Side-chain preferences of a nanobody against a Cellulomonas FeoA family protein

The surface that the nanobody covers on its target, a FeoA family protein from Cellulomonas, is a largely nonpolar patch where two helices meet a pair of strands and the loop joining them. All structures and binding effects described here are computed, and none is measured.

Target sequence: MDLSSVPTGAFARVLSVDLDEGPRVRLRELGVRPGGELRVTQRGAFGGLVVGVGADRFAVDASTAASIRVAPVVGPAAPAAGPTSPTGSPGGTP

Starting nanobody: QVQLVESGGGSVQAGGSLRLSCAASGYTSSIHAMGWFRQAPGKEREGVAALHIRRGTTYYADSVKGRFTVSLDNAKNTVYLQMNSLKPEDTALYYCAAVADKFFPSMVEEFIDYWGQGTQVTVSA

Computed backbone of the complex, before any changes:
């Protein structure tokens, strides 16, 4: 799923950031990187989102949110992953 | 510091068209998204249309899709809102908005850096 699909107030774990290097590096500096955890705190106009990472809050537009792939964060009973496949897509262009 | 000046508001009959303009001046190289909000009497202000300046991505409220078009003249730092097939429900004070966030400029109202003064659009039956 992508970040735009995360319910307001919910946490998510980042799987990939499918953006150009500049925005991708900036997100990494804010803590948005594969394995990182974030929370959607608010929604705004046009699919814009307010994202919380630790104590920081920042806004992203809808196209940026669509380019951040995430998994939902379930409670402490989240299942241990089975054998992890390394077959994730390379950063492909469409 | 950036100043936003709207123009093109006015009165029109239902089914008519208007084009709003929002000229940005000052430190305009800092602006990375521009758009339009509106507020009708007795209602909360709502987003109408927006665009990301460098990527060219456009956004529209569902209520205006297919009728309104946002565009940019980058040389003039001016964003336009072409409003076609106007309805009485489009009557509102229309505000230009701009965001200075370089990487993820978004039209979340709390994070908007600059607002225009508003221009009135009145659509009569």
């Amino acid at each position: 799923m992508d970040l735009s699909s995360v319910p307001t107030g919910a946490f998510a774990r980042v799987l990939s950031v499918d953006l150009d290097e500049g925005p991708r590096v900036r997100l990494r500096e804010l803590g948005v990187r594969p394995g990182g955890e974030l929370r959607v705190t608010q929604r705004g106009a046009f699919g814009g989102l307010v994202v919380g990472v630790g104590a920081d809050r920042f806004a992203v537009d809808a196209s940026t949110a669509a380019s951040i792939r995430v998994a939902p964060v379930v409670g402490p009973a989240a299942p241990a992953a089975g054998p992890t496949s390394p077959t994730g897509s390379p950063g492909g262009t469409p | 510091q950036v100043q936003l000046v709207e123009s093109g508001g006015g009165s029109v009959q239902a089914g008519g068209s208007l084009r709003l303009s929002c000229a940005a001046s000052g430190y305009t190289s800092s602006i990375h998204a521009m758009g339009w909000f509106r507020q009708a009497p007795g209602k909360e202000r709502e987003g109408v249309a927006a665009l990301h300046i460098r990527r060219g991505t456009t956004y529209y409220a569902d209520s205006v899709k297919g009728r309104f078009t946002v565009s940019l003249d980058n040389a003039k730092n001016t964003v336009y809102l072409q409003m076609n097939s106007l309805k009485p429900e489009d009557t509102a004070l229309y505000y230009c908005a701009a965001v200075a966030d370089k990487f993820f400029p978004s039209m979340v109202e709390e994070f908007i850096d600059y607002w225009g003064q508003g221009t009135q659009v009145t659509v009569s039956a």

Numbering runs sequentially along each chain and follows no antibody scheme. At the start, the binder's CDR3 spans the target's helices and strands, its CDR2 meets the target's loop residue F46, and its framework F37 rests on the target's A45. Each trial applies one or more swaps to the incumbent, the best design so far, and is judged against it.

The first trial, V108L, lengthens a CDR3 valine that sits against the target's G44, G48 and A59. The variant scores far below the incumbent and has no reliable pose. Glycines let a partner approach the backbone closely, so there may be no room for the extra carbon.

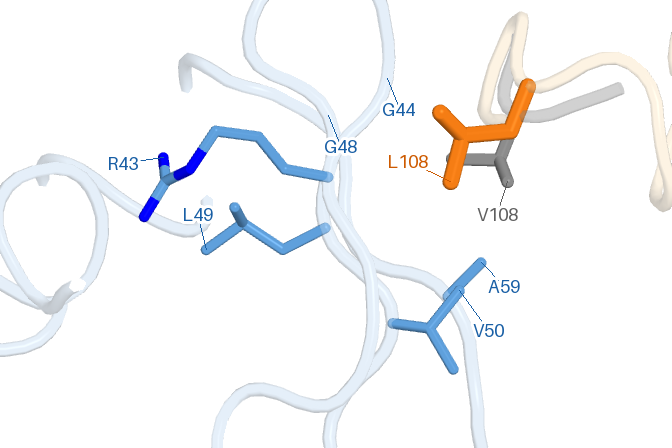
V108L near the target's G44, G48, V50 and A59, with the old side chain gray, the new one orange and target residues blue. In every panel, a dashed line is a polar contact in that particular model; the description keeps to bonds found in a majority of the models.

P105L replaces a CDR3 proline that only grazes the target's D61. The swap is predicted to weaken binding, and the binder's placement becomes uncertain. So faint a contact explains little, but the proline ring may help hold the loop in shape.

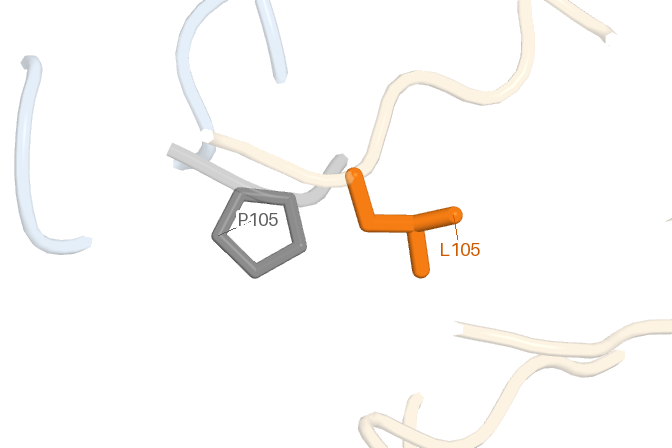
P105L, with no target residue near enough to be drawn.

R55M/F111A changes a CDR2 arginine that brushes the target's S63 and a CDR3 phenylalanine lying on its V50, F58 and A59. The predicted effect is strongly negative, with no dependable pose. Stripping a ring from the nonpolar strands is a plausible cause, although the lost charge may also matter.

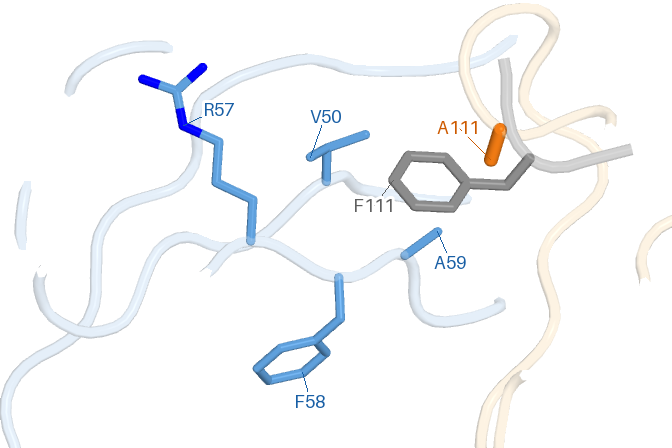
F111A beside the target's V50, R57, F58 and A59.

F103V/F104L/S106T/V108E alters much of CDR3. On the target, the binder's F103 covers G22, P23 and R26, F104 reaches P23, R26, L27, V60 and T64, S106 meets A59, V60 and D61, and V108 faces the strand glycines. The set is computed to be highly unfavorable and yields no settled complex. Two rings vanish and an acid enters a nonpolar site, and any of these changes could be responsible.

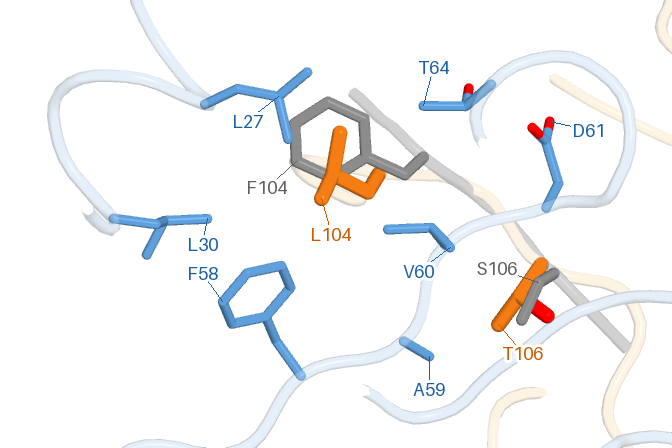
F104L and S106T near the target's L27, L30, A59, V60 and D61.

F104W/F111W enlarges the rings that lie against the target's helices and strands, respectively. It is predicted to impair binding severely, and no convincing pose emerges. At least one site probably cannot accommodate the wider indole.

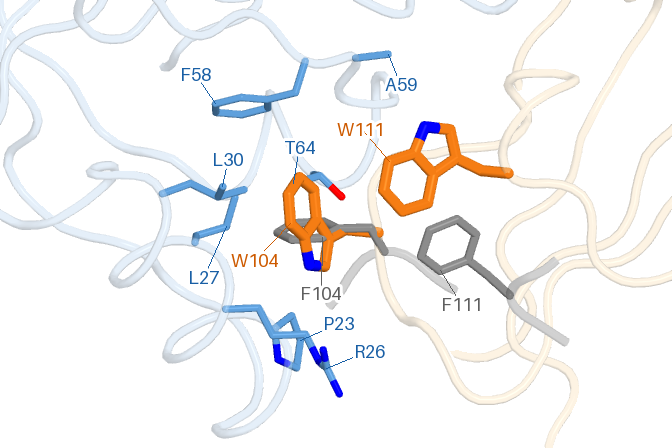
F104W and F111W with the target's R26, L27, L30, F58 and A59.

V108H puts an imidazole where valine meets the target's G44, G48 and A59. The design falls far below the incumbent in score and lacks a trustworthy pose. As with leucine, crowding is the likely problem, here perhaps compounded by the burial of polar atoms.

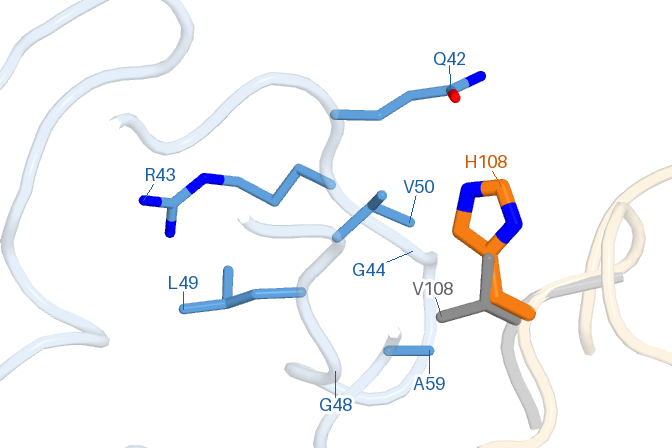
V108H facing the target's G44, G48, V50 and A59.

Y59W/F103W/P105I/V108L enlarges a CDR2 tyrosine on the target's F46, the ring on its P23 and R26, the proline near its D61 and the valine on its glycines. The predicted effect is large and negative, and the pose is unresolved. V108L alone does similar damage, so little can be learned about the other three.

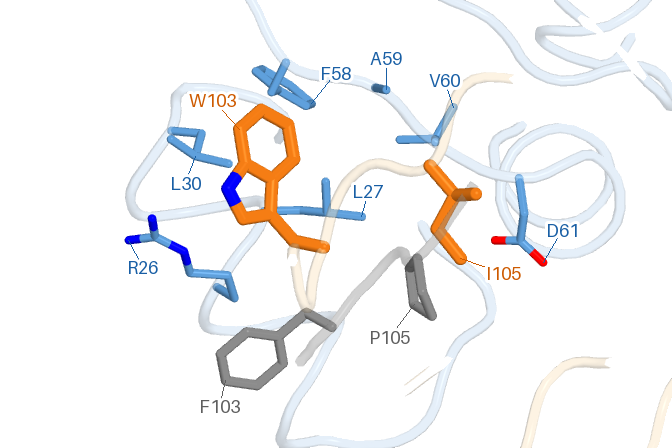
F103W and P105I, laid onto the earlier design's pose, near the target's R26, L30 and D61.

H32Y/S106A changes a CDR1 histidine with no stable target contact and the serine against the target's A59, V60 and D61. The pair is predicted to strengthen binding greatly and becomes the incumbent. The binder's Y32 also stays clear of the target, A106 keeps the serine's partners, and F104 trades the target's P23 for L30. A methyl group may suit this close approach better than a hydroxyl that must shed water, but an indirect contribution from Y32 cannot be excluded.

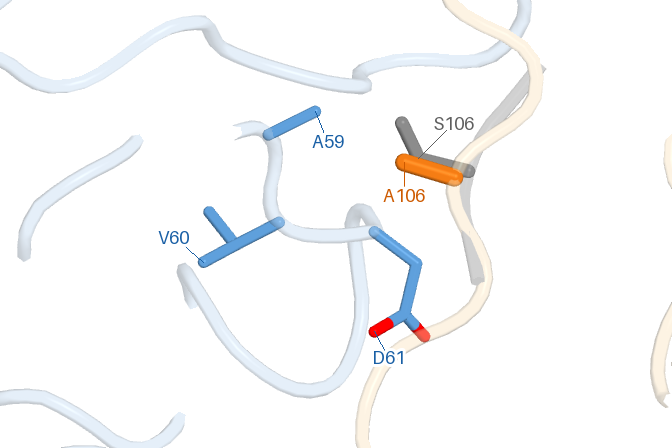
S106A against the target's A59, V60 and D61.

Y59H/F103Y/F104I/P105T replaces the tyrosine on the target's F46, both phenylalanines on its helices and the proline near its D61. The variant scores far below the new incumbent. The binder's H59 still meets F46, and T105 forms a hydrogen bond to D61, but Y103 loses G22 and I104 merely skims L30 and A59. The new bond probably cannot repay the lost packing of F104.

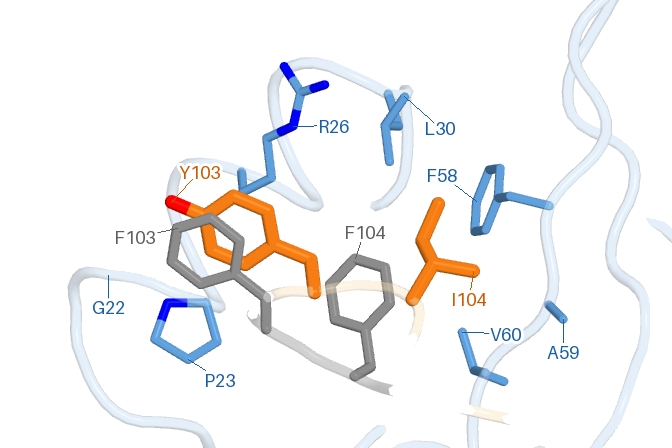
F104I and F103Y near the target's G22, P23, R26, L30 and V60.

A50P/F103Y changes a CDR2 alanine touching the target's F46 and the ring over its G22, P23 and R26. This is computed to be very unfavorable. Both new residues keep those partners, while the binder's F37 leaves the target's A45. Proline may distort the binder's backbone, or the added hydroxyl may be poorly accommodated; the trial does not separate them.

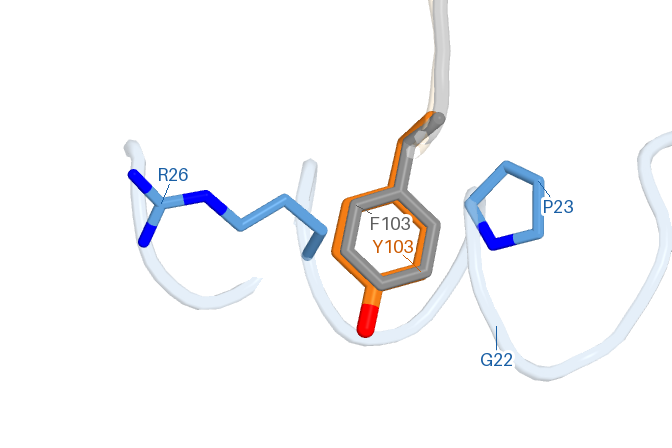
F103Y beside the target's G22, P23 and R26.

F103L alone removes the aromatic ring from that same helical patch. Binding is predicted to weaken sharply. Leucine retains only the target's R26, and the binder's F104 loses the target's L30. A flat ring seems to cover the glycine and proline better than a branched chain, and it may also support its neighbor.

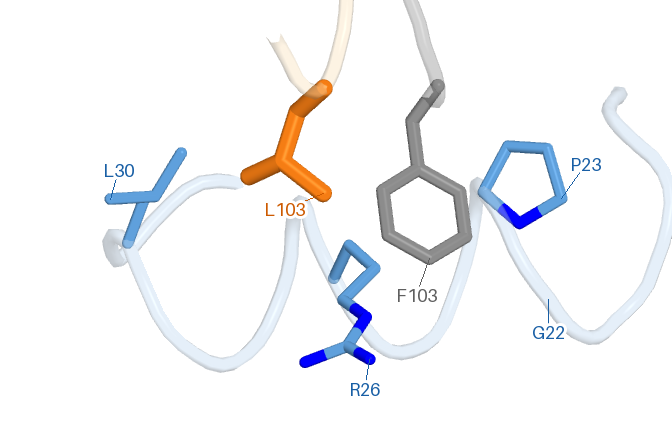
F103L with the target's G22, P23, R26 and L30.

Y59K/F103D places charges where aromatic rings meet the target's F46 and its G22, P23 and R26. The predicted effect is strongly negative, and the binder finds no clear position. Aspartate could in principle pair with R26, but it offers little of the nonpolar surface that this patch appears to need.

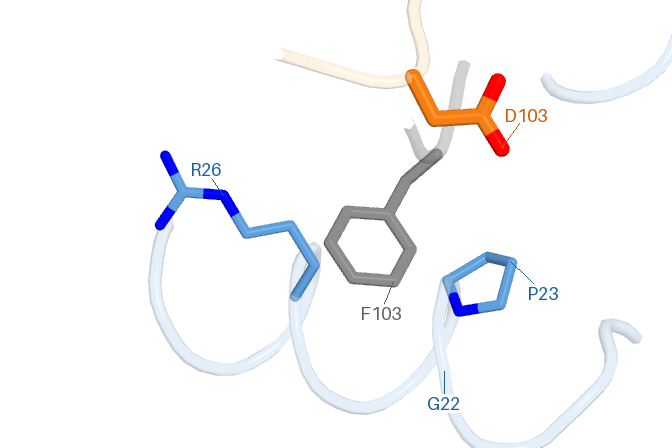
F103D, laid onto the earlier design's pose, near the target's G22, P23 and R26.

M107F replaces a CDR3 methionine resting on the target's F46. The swap is predicted to improve binding and is carried forward. The binder's F107 keeps that contact and gains a backbone-to-backbone hydrogen bond with the target's A45, while V108 now reaches the target's V50. A rigid ring against F46 may seat this stretch of CDR3 more closely than flexible methionine does.

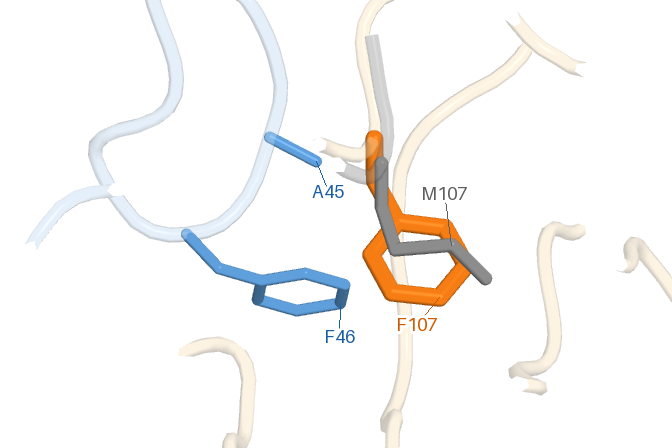
M107F next to the target's A45 and F46.

T57R/A100T changes a CDR2 and a CDR3 residue, neither in sustained contact with the target. The variant scores level with the incumbent, which is retained. The binder's new R57 forms a hydrogen bond to the target's S63, and T100 gains no lasting partner. A bond at the rim competes with water and may bring little net benefit.

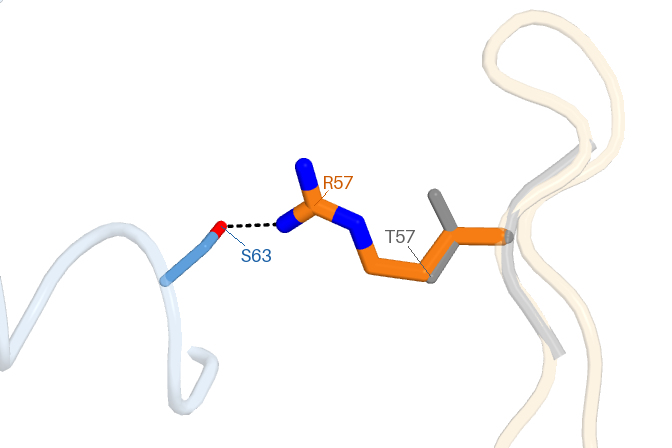
T57R near the target's S63.

T28V exchanges a hydroxyl for a methyl at a CDR1 position away from the interface. It is computed to be essentially neutral and is not adopted. Valine likewise makes no steady contact, which fits the result.

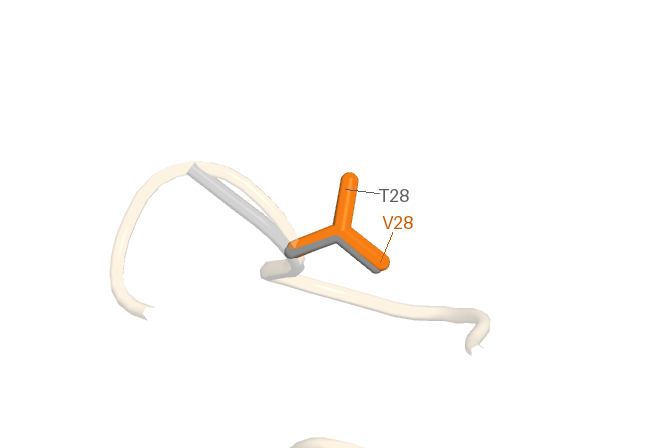
T28V, with no target residue within drawing range.

Y59F/V108F takes the hydroxyl from the tyrosine on the target's F46 and puts a ring in place of the valine on its G44, G48, V50 and A59. The pair is predicted to impair binding heavily and gives no credible pose. Given the leucine and histidine results, bulk at the binder's position 108 is the likelier cause.

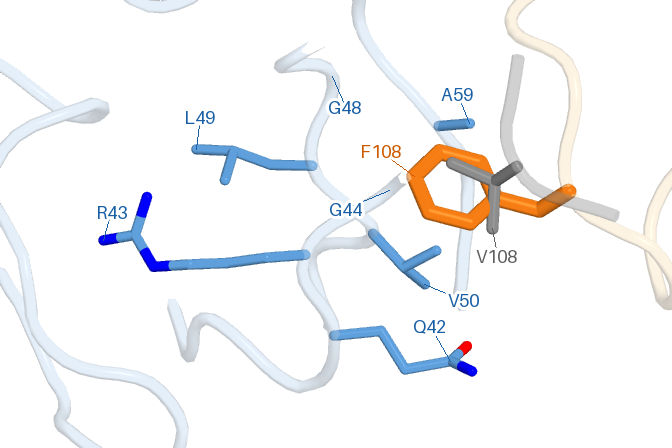
V108F facing the target's G44, G48, V50 and A59.

A106R/F107I/V108G/E110S rewrites the CDR3 stretch that runs along the target's strands, from D61 and A59 to F46 and the glycines, along with a glutamate that now just reaches its Q42. The design scores far below the incumbent, with no assured pose. Arginine may crowd the alanine's site, and glycine gives up the valine's packing, but neither effect is isolated.

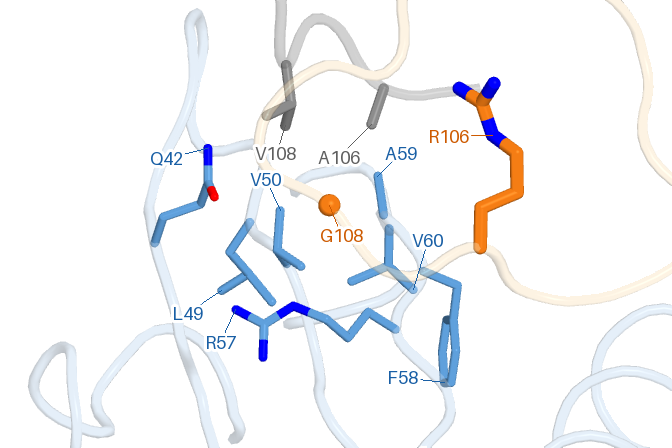
V108G and A106R, laid onto the earlier design's pose, near the target's V50, F58, A59 and V60.

T28V/H52N/Y59M/A100T changes the tyrosine on the target's F46 and three residues without steady target contacts, including the histidine in CDR2. The predicted effect is positive, and the variant becomes the incumbent. The binder's M59 lies on F46, N52 lightly touches the target's D61, and V28 and T100 remain off the interface. Since T28V alone and A100T alongside T57R made no clear difference, the CDR2 swaps are the likelier source, perhaps through methionine molding itself to F46. Neither is tested alone.

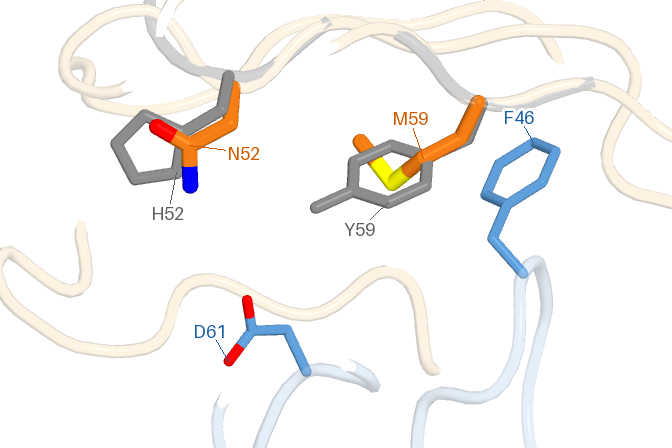
Y59M and H52N near the target's F46 and D61, with the old binder laid onto the new pose.

This design, T28V/H32Y/H52N/Y59M/A100T/S106A/M107F, is the best overall. It scores far above the starting nanobody, and its interface is predicted with confidence.

Final nanobody: QVQLVESGGGSVQAGGSLRLSCAASGYVSSIYAMGWFRQAPGKEREGVAALNIRRGTTMYADSVKGRFTVSLDNAKNTVYLQMNSLKPEDTALYYCAAVTDKFFPAFVEEFIDYWGQGTQVTVSA

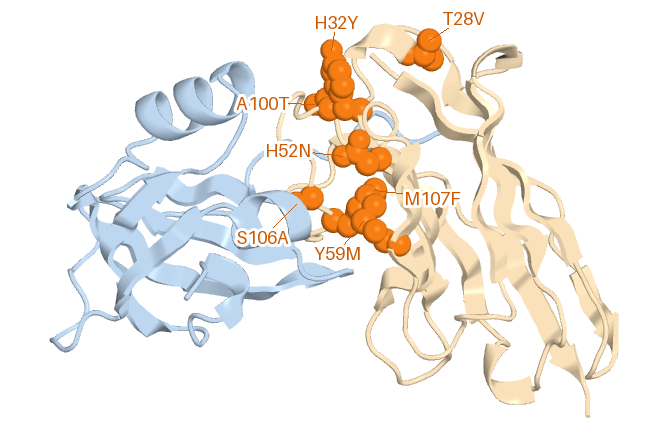
The final complex, with the target pale blue, the binder pale orange and side chains that differ from the start as orange spheres.

On this target, the predictions favor a closely fitted, nonpolar CDR3. Phenylalanine is preferred at the binder's position 103 over the target's G22, P23 and R26, at 104 against its R26, L27, L30, V60 and T64, and at 111 along its V50, R57, F58 and A59, although only 103 is tested singly. Between these rings, the favored residues are proline at 105, alanine at 106 against the target's A59, V60 and D61, and valine at 108 near its G44 and V50. The target's F46 is best met by phenylalanine at 107, accompanied by the binder's A50 and M59.

Polar contacts border this core, with the binder's R55 engaging the target's D61 and S63 and its E110 forming a salt bridge with the target's R57, but the added side-chain hydrogen bonds in the trials bring no evident gain. The predictions weigh against anything larger than valine at 108, against shrinking or enlarging the three original phenylalanines, and against charges in the nonpolar core.